# Minibinder edits against an Rrf2 family protein

The target is an Rrf2 family protein from Slackia.

Target sequence: MELTRRTDYACRIIRAAYESKDEYVSVSEVAEKENIPYAFARSIQHDLVHAGLLKTVRGAKGGLTLACNPSNTTLLEVLEAVQGPIHMSPCAVDPGFCERCGECEFRGVWKRADSIMREYFDGITLEKLFEGDGAVG

Starting binder: SNFLGMSKKEMIELFKDLLDEFYDEYFEKGGKKSEKEKRQYMEILIELDERLQASDDPEVMNAIVNEMREIVEEVKQ

Predicted complex (target, then binder):
């Protein structure tokens, strides 16, 4: 699995919301500060709101803030909100992807690798990530 | 329809306003839209935004802003 540009930007947007605590922040200002194309930031905001990670106030004076408890919300939740289920290979989640799926020794390896990655990311809360722990690996 | 007298910064702000209008029309009024359709529009808008940011050619920037306006009009229908 490779972290997409979308995922990188999502982490930056979530961090901005976390740092603003109880205040709403403009998605335009976050995009400018984090050097994220505005259309990209709006698209990511949509996914994060849909996942219950952010909330917004509509209109020209609106903004975004966290809608989750950062001590209970994990990096895995953020990743899956913007790029879907984490997987190394399509054959790990789609048995019909490869003609040899029933005989393939590699499919089980990929599924276990996926599980390990998911467990790792699910062990990292937003609070641990952003409160200066810094050493998550 | 002709924004050639505007600075790049002004065109970027206009593009953001059009993007906000797109989101209001498409998500506010659209009801259930497929995730595939949403992704297709977002890919188009991201590409336009990136091209606008990368360009210093007023004719190219003007064309991009007008394309965004057409997209907004399309989703209103």

All structures and binding outcomes here are computed predictions, not measurements.

## Round 1: L19E + F27D

Binder Leu19 rests against target Tyr38 and Ala39, and binder Phe27 against target His46. With L19E + F27D in place, the target is predicted to be engaged about as well as by the starting design, which remains the parent.

Glu19 keeps leucine's contacts, Asp27 hydrogen-bonds to target His46, and binder Tyr23 and Met42 pack against that histidine. Binder Asp24 gains a salt bridge to target Arg58. Placing a charge at position 19 may offset these gains.

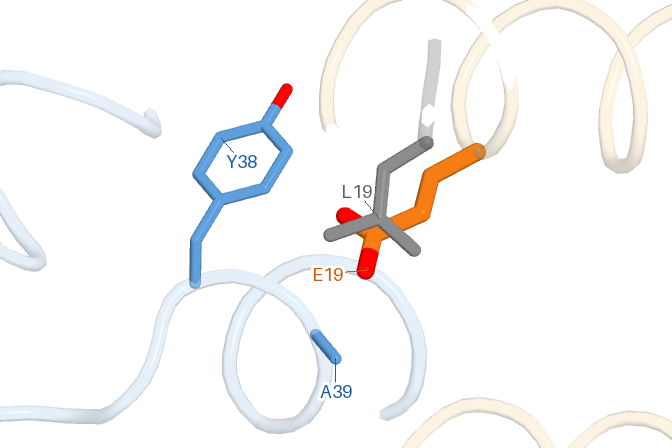
L19E beside target Tyr38 and Ala39, with the old side chain gray, the new one orange and target residues blue. Only one of the repeated predictions is pictured each time, with dashes for its possible hydrogen bonds; the text goes by what most predictions agree on, which may be fewer bonds.

## Round 2: D49M + E50Y

Binder Asp49 hydrogen-bonds to the backbone of target Tyr38 and Ala39, while Glu50 grazes target Arg5 and Pro37. The edited binder is predicted to underperform the parent and is dropped.

No reliable bound arrangement emerges. Methionine lacks the carboxylate that holds the target backbone, a plausible cost, though either edit could be responsible.

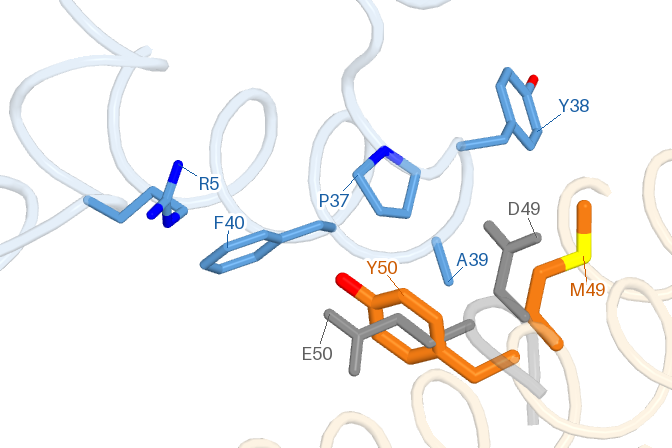
D49M + E50Y with target Arg5, Pro37, Tyr38, Ala39 and Phe40.

## Round 3: R39D + D49I

Binder Arg39 has no consistent target partner in this parent, while Asp49 bonds to the target backbone. In the R39D + D49I variant, predicted recognition is poorer, so the parent stays.

The binder cannot be placed with confidence. Isoleucine's side chain cannot hydrogen-bond, but the charge reversal at position 39 may also contribute.

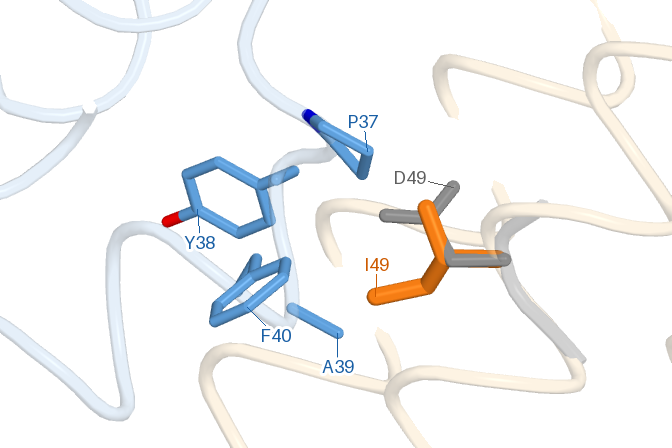
D49I overlaid on the parent's pose, near target Tyr38 and Ala39.

## Round 4: E13Q + Q53E

Neither Glu13, on the binder's first helix, nor Gln53, on its second, touches the target steadily. With both edits in place, modelled engagement is far better than the parent's, and this variant becomes the parent.

The new side chains also lack steady partners, although binder Met42 now packs against target His46. The contacts do not explain so large a gain, and neither edit can be credited alone.

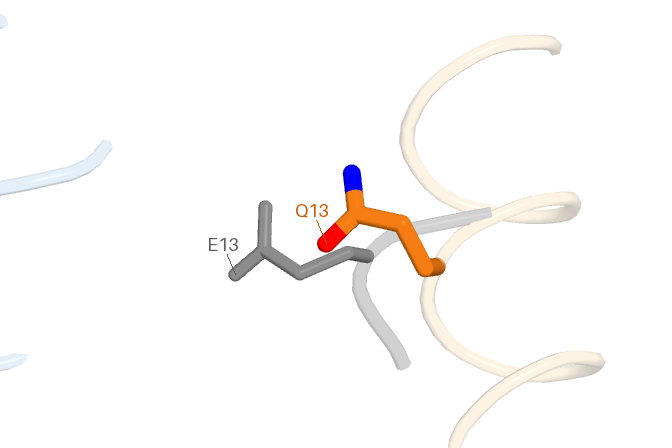
E13Q, with no target residue near enough to draw.

## Round 5: F27D

Binder Phe27, on the first helix, lies against target His46. With F27D alone, the binder is predicted to outperform the parent, and the edit is carried forward.

Asp27 only brushes the histidine, but binder Tyr23 now packs there, and binder Asp24 packs and forms a salt bridge with target Arg58. Binder Asp49 loses its bond to target Tyr38. The smaller side chain may let its neighbours settle closer. In round 1, L19E or the different parent may have masked this benefit.

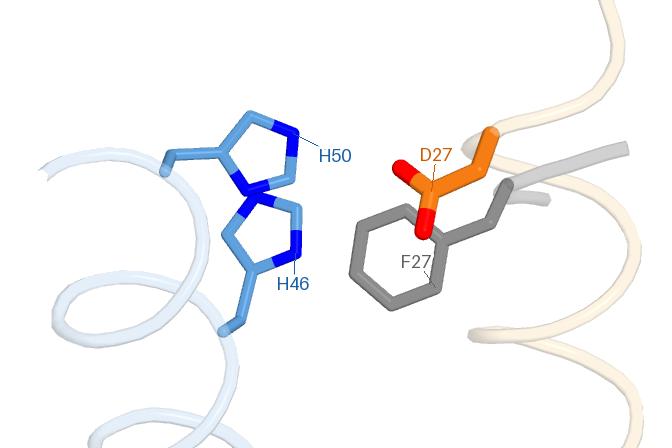
F27D with target His46 and His50.

## Round 6: M11K + D20E

Binder Met11 has no steady target contact. Asp20 packs and hydrogen-bonds with target Tyr38 and forms a salt bridge with target Arg42. In this variant, predicted recognition is about unchanged, and the parent stays.

Lys11 finds no partner. Glu20 keeps both polar interactions and shifts its packing to Arg42. Binder Asp27 gains hydrogen bonds to target His46 and His50, and Asp49 regains its bond to target Tyr38, while Asp24 stops packing against target Arg58. These changes apparently bring no net benefit.

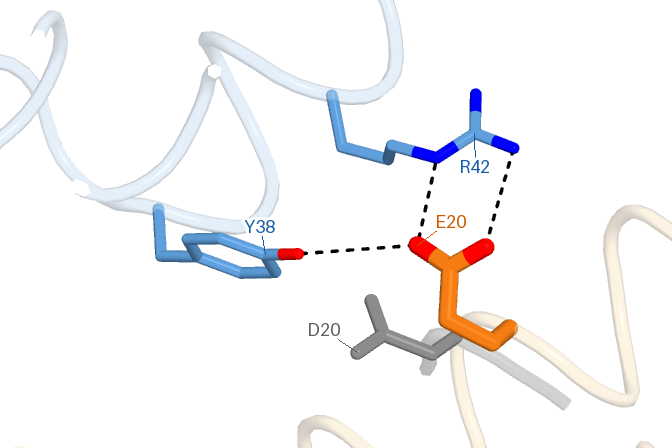
D20E with target Tyr38 and Arg42.

## Round 7: Y23K + D27P

Binder Tyr23 lies against target Arg42 and His46 and hydrogen-bonds to the backbone of target Ser43; binder Asp27 skims that same histidine. With Y23K + D27P in place, predicted engagement is far worse than the parent's, and both edits are discarded.

The complex is too uncertain to assign contacts. Lysine would replace a ring with positive charge beside an arginine, and proline may disrupt the first helix.

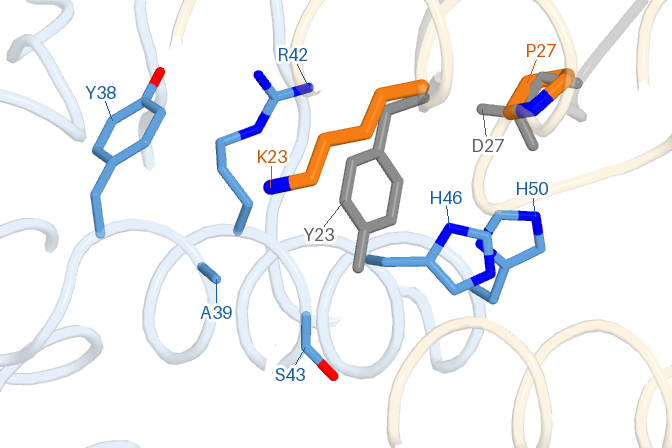
Y23K + D27P overlaid on the parent's pose, near target Arg42, Ser43 and His46.

## Round 8: L19F + Y23H

Binder Leu19 contacts target Tyr38 and Ala39, a helical turn from Tyr23 and its target partners Arg42, Ser43 and His46. This binder is predicted to underperform the parent by a wide margin and is set aside.

No dependable pose results. Phenylalanine may crowd the leucine site, or histidine may cover too little of the tyrosine's surface.

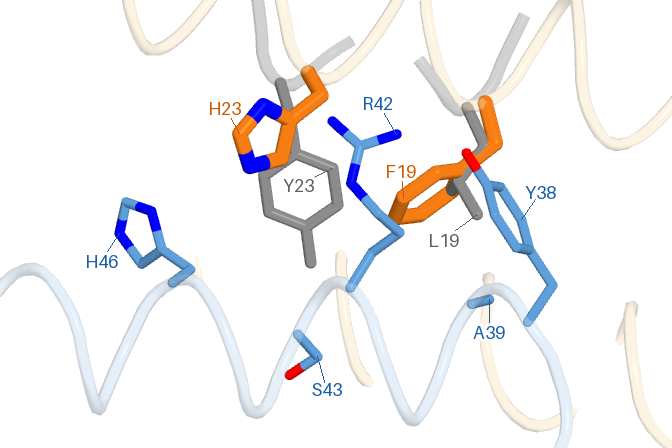
L19F + Y23H with target Tyr38, Ala39, Arg42, Ser43 and His46.

## Round 9: D20E + L45D

Binder Asp20 engages target Tyr38 and Arg42, while Leu45, on the second helix, just reaches target Ala39. In this variant, predicted recognition is better, and it becomes the parent.

Glu20 packs and pairs with target Arg42 but leaves Tyr38, and Asp45 stays marginal. As in round 6, binder Asp27 bonds to both target histidines, Asp49 regains its backbone bond, and Asp24 loses packing. Since that round was neutral, L45D may help or M11K may have hindered; the contacts do not settle which.

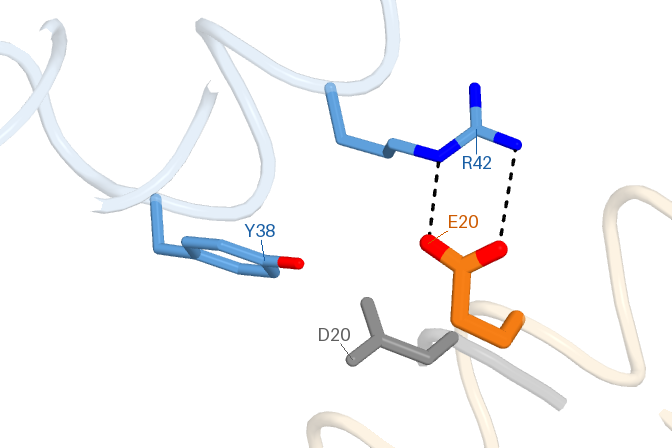
D20E beside target Tyr38 and Arg42.

## Round 10: K38Y + D49A

Binder Lys38 has no regular partner, while Asp49 bonds to the backbone of target Tyr38 and Ala39 and packs against the latter. With these edits in place, modelled engagement is worse, so the parent is retained.

The binder's new Tyr38 makes no steady contact, and Ala49 hardly reaches target Ala39. Losing the backbone hydrogen bonds is the likelier cause, though it is not isolated.

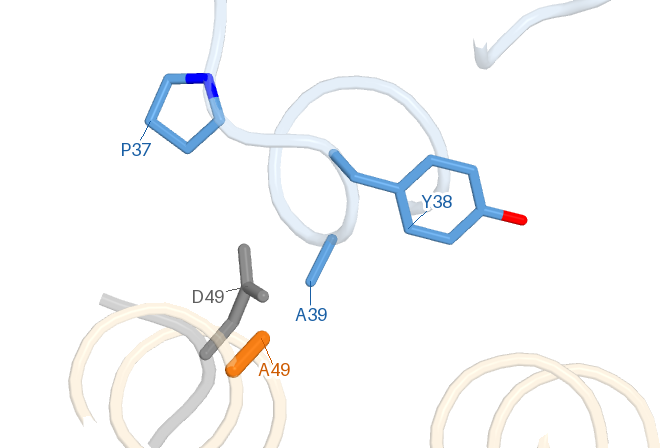
D49A with target Pro37, Tyr38 and Ala39.

## Round 11: Y26Q + I46W

Binder Tyr26 leans on target His46, and binder Ile46 on target Ala39 and Phe40. The edited binder is predicted to fall far short of the parent and is dropped.

Gln26 loses the histidine contact, while Trp46 keeps isoleucine's partners and adds target Arg6. Among other shifts, binder Glu20 gains a bond to target Tyr38, Asp27 loses its bond to target His50, and Glu50 stops packing against target Pro37. Lost aromatic packing or displacement by the bulky tryptophan could explain the decline.

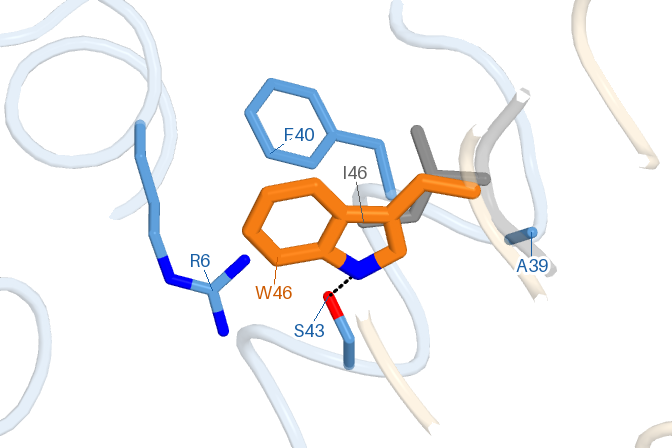
I46W with target Arg6, Ala39, Phe40 and Ser43.

## Round 12: E50I

In this parent, binder Glu50 forms a salt bridge with target Arg5 and rests on target Pro37. In the E50I variant, predicted recognition is far poorer, and the parent stays.

The binder's placement becomes uncertain. This lone edit points to the importance of Glu50, probably because isoleucine cannot complement the arginine's charge.

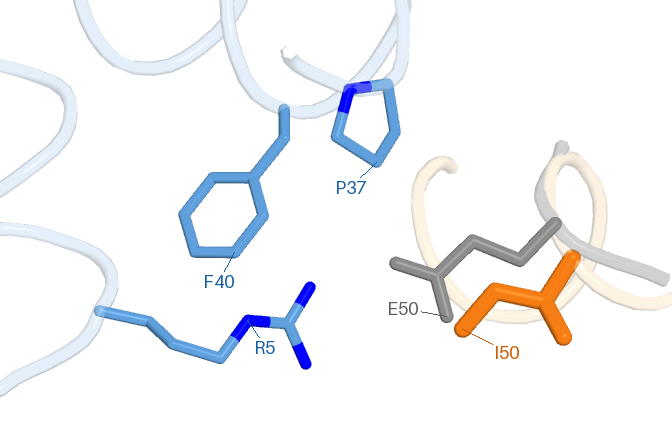
E50I overlaid on the parent's pose, with target Arg5, Pro37 and Phe40.

## Round 13: K16S + R39N

Binder Lys16 lies along target Tyr38. Binder Arg39 now forms a salt bridge with target Asp47, close to the like charge of target Arg6. With K16S + R39N in place, predicted engagement is far worse than the parent's, and neither edit is kept.

No trustworthy complex emerges. Serine is probably too short to cover the tyrosine, and neutral asparagine cannot form a salt bridge.

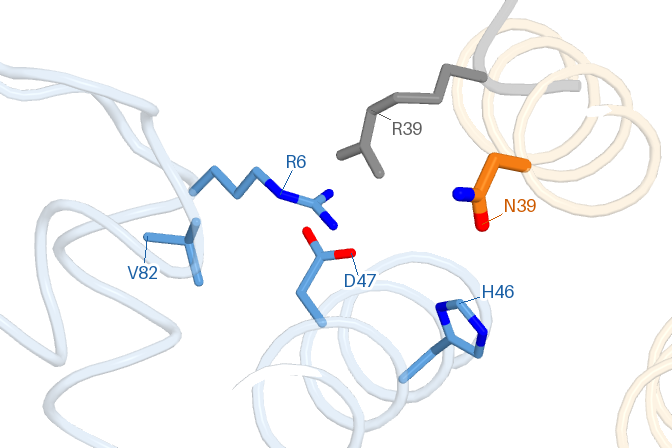
R39N with target Arg6, His46, Asp47 and Val82.

## Round 14: Y26F + D49A

Binder Tyr26 contacts target His46, and Asp49 holds the backbone of target Tyr38 and Ala39. This binder is predicted to underperform the parent greatly and is discarded.

Phe26 and Ala49 only graze target His46 and Ala39, respectively. Binder Glu20 and Ile46 gain contacts, while Tyr23 and Glu50 lose some packing. The drop exceeds that of round 10, which shares D49A, hinting that the Tyr26 hydroxyl matters too.

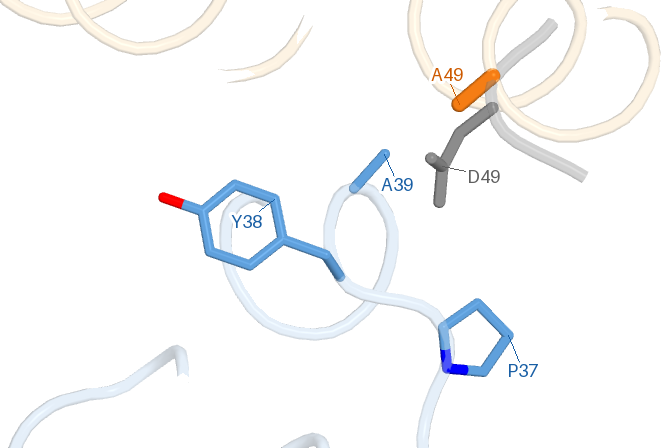
D49A beside target Pro37, Tyr38 and Ala39.

## Round 15: K16S + R39Y

Binder Lys16 touches target Tyr38, and binder Arg39 pairs with target Asp47. In this variant, computed recognition is far poorer, so the parent stands.

The bound arrangement is again unresolved. A large neutral ring at position 39 apparently does not rescue the pair, although K16S clouds the comparison.

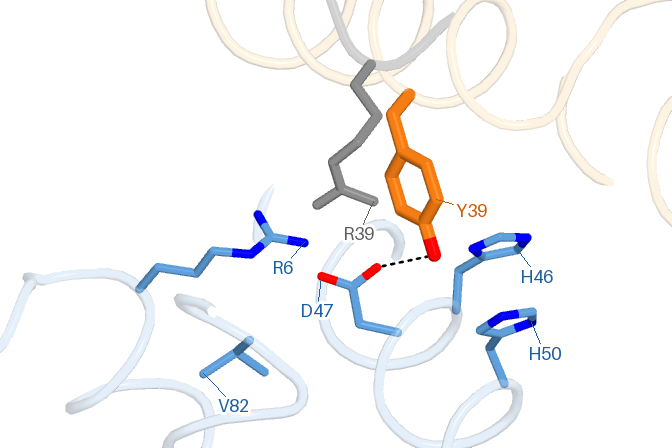
R39Y with target Arg6, His46, Asp47, His50 and Val82.

## Round 16: R39N

Binder Arg39, the partner of target Asp47, now changes alone. With R39N in place, predicted engagement is far worse than the parent's, and the edit is dropped.

Asn39 has no steady target contact. Binder Asp27 loses its bond to target His50, while Glu20 gains one to target Tyr38. The salt bridge seems to outweigh any repulsion from target Arg6. Because R39N suffices for a large loss, the cost of K16S remains unknown.

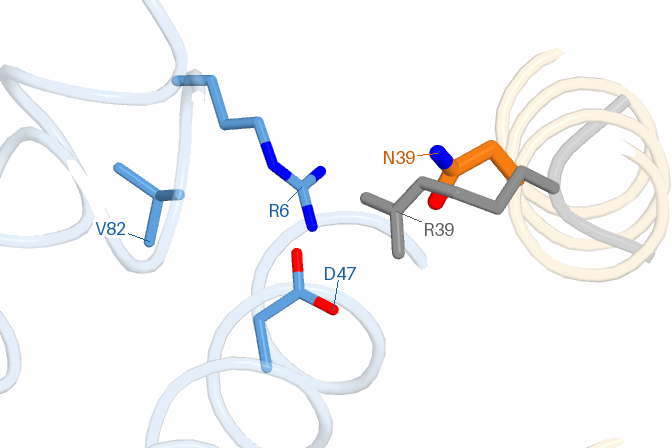
R39N with target Arg6, Asp47 and Val82.

## Final design: E13Q + D20E + F27D + L45D + Q53E

The best design is the parent from round 9. Its interface is modelled confidently, and it is predicted to bind far better than the start.

Final sequence: SNFLGMSKKEMIQLFKDLLEEFYDEYDEKGGKKSEKEKRQYMEIDIELDERLEASDDPEVMNAIVNEMREIVEEVKQ

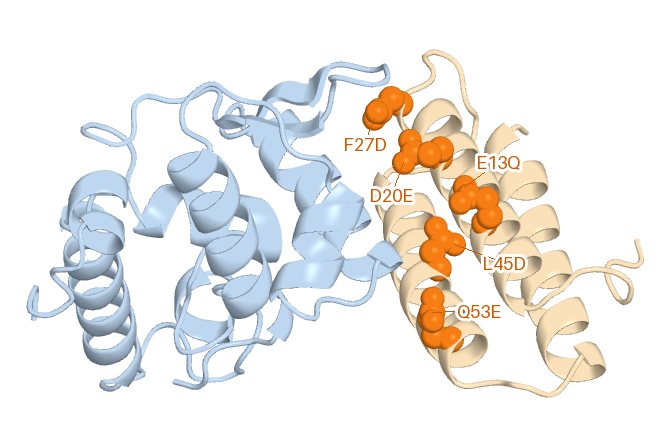
The final complex, with the target pale blue, the binder pale orange and side chains that differ from the start as orange spheres.

## What the predictions favor

On the binder's second helix, the predictions favor complementary charges: Arg39 for target Asp47 and Glu50 for target Arg5, each supported by a single edit. They also favor Asp49 against the backbone of target Tyr38 and Ala39, and a moderately sized hydrophobic Ile46 against target Phe40, though that evidence comes from paired edits.

On the first helix, the favored design packs Lys16 and Leu19 against target Tyr38, and the rings of Tyr23 and Tyr26 against target His46. Binder acids surround them: Glu20 meets target Arg42, Asp24 meets target Arg58, and Asp27, preferred over phenylalanine, meets target His46 and His50. E13Q + Q53E is favored despite making no steady contact.

The predictions argue against removing the charges at binder positions 39, 49 and 50. More tentatively, they disfavor replacing Tyr23 or Tyr26, adding bulky rings at positions 19 or 46, and putting proline at position 27.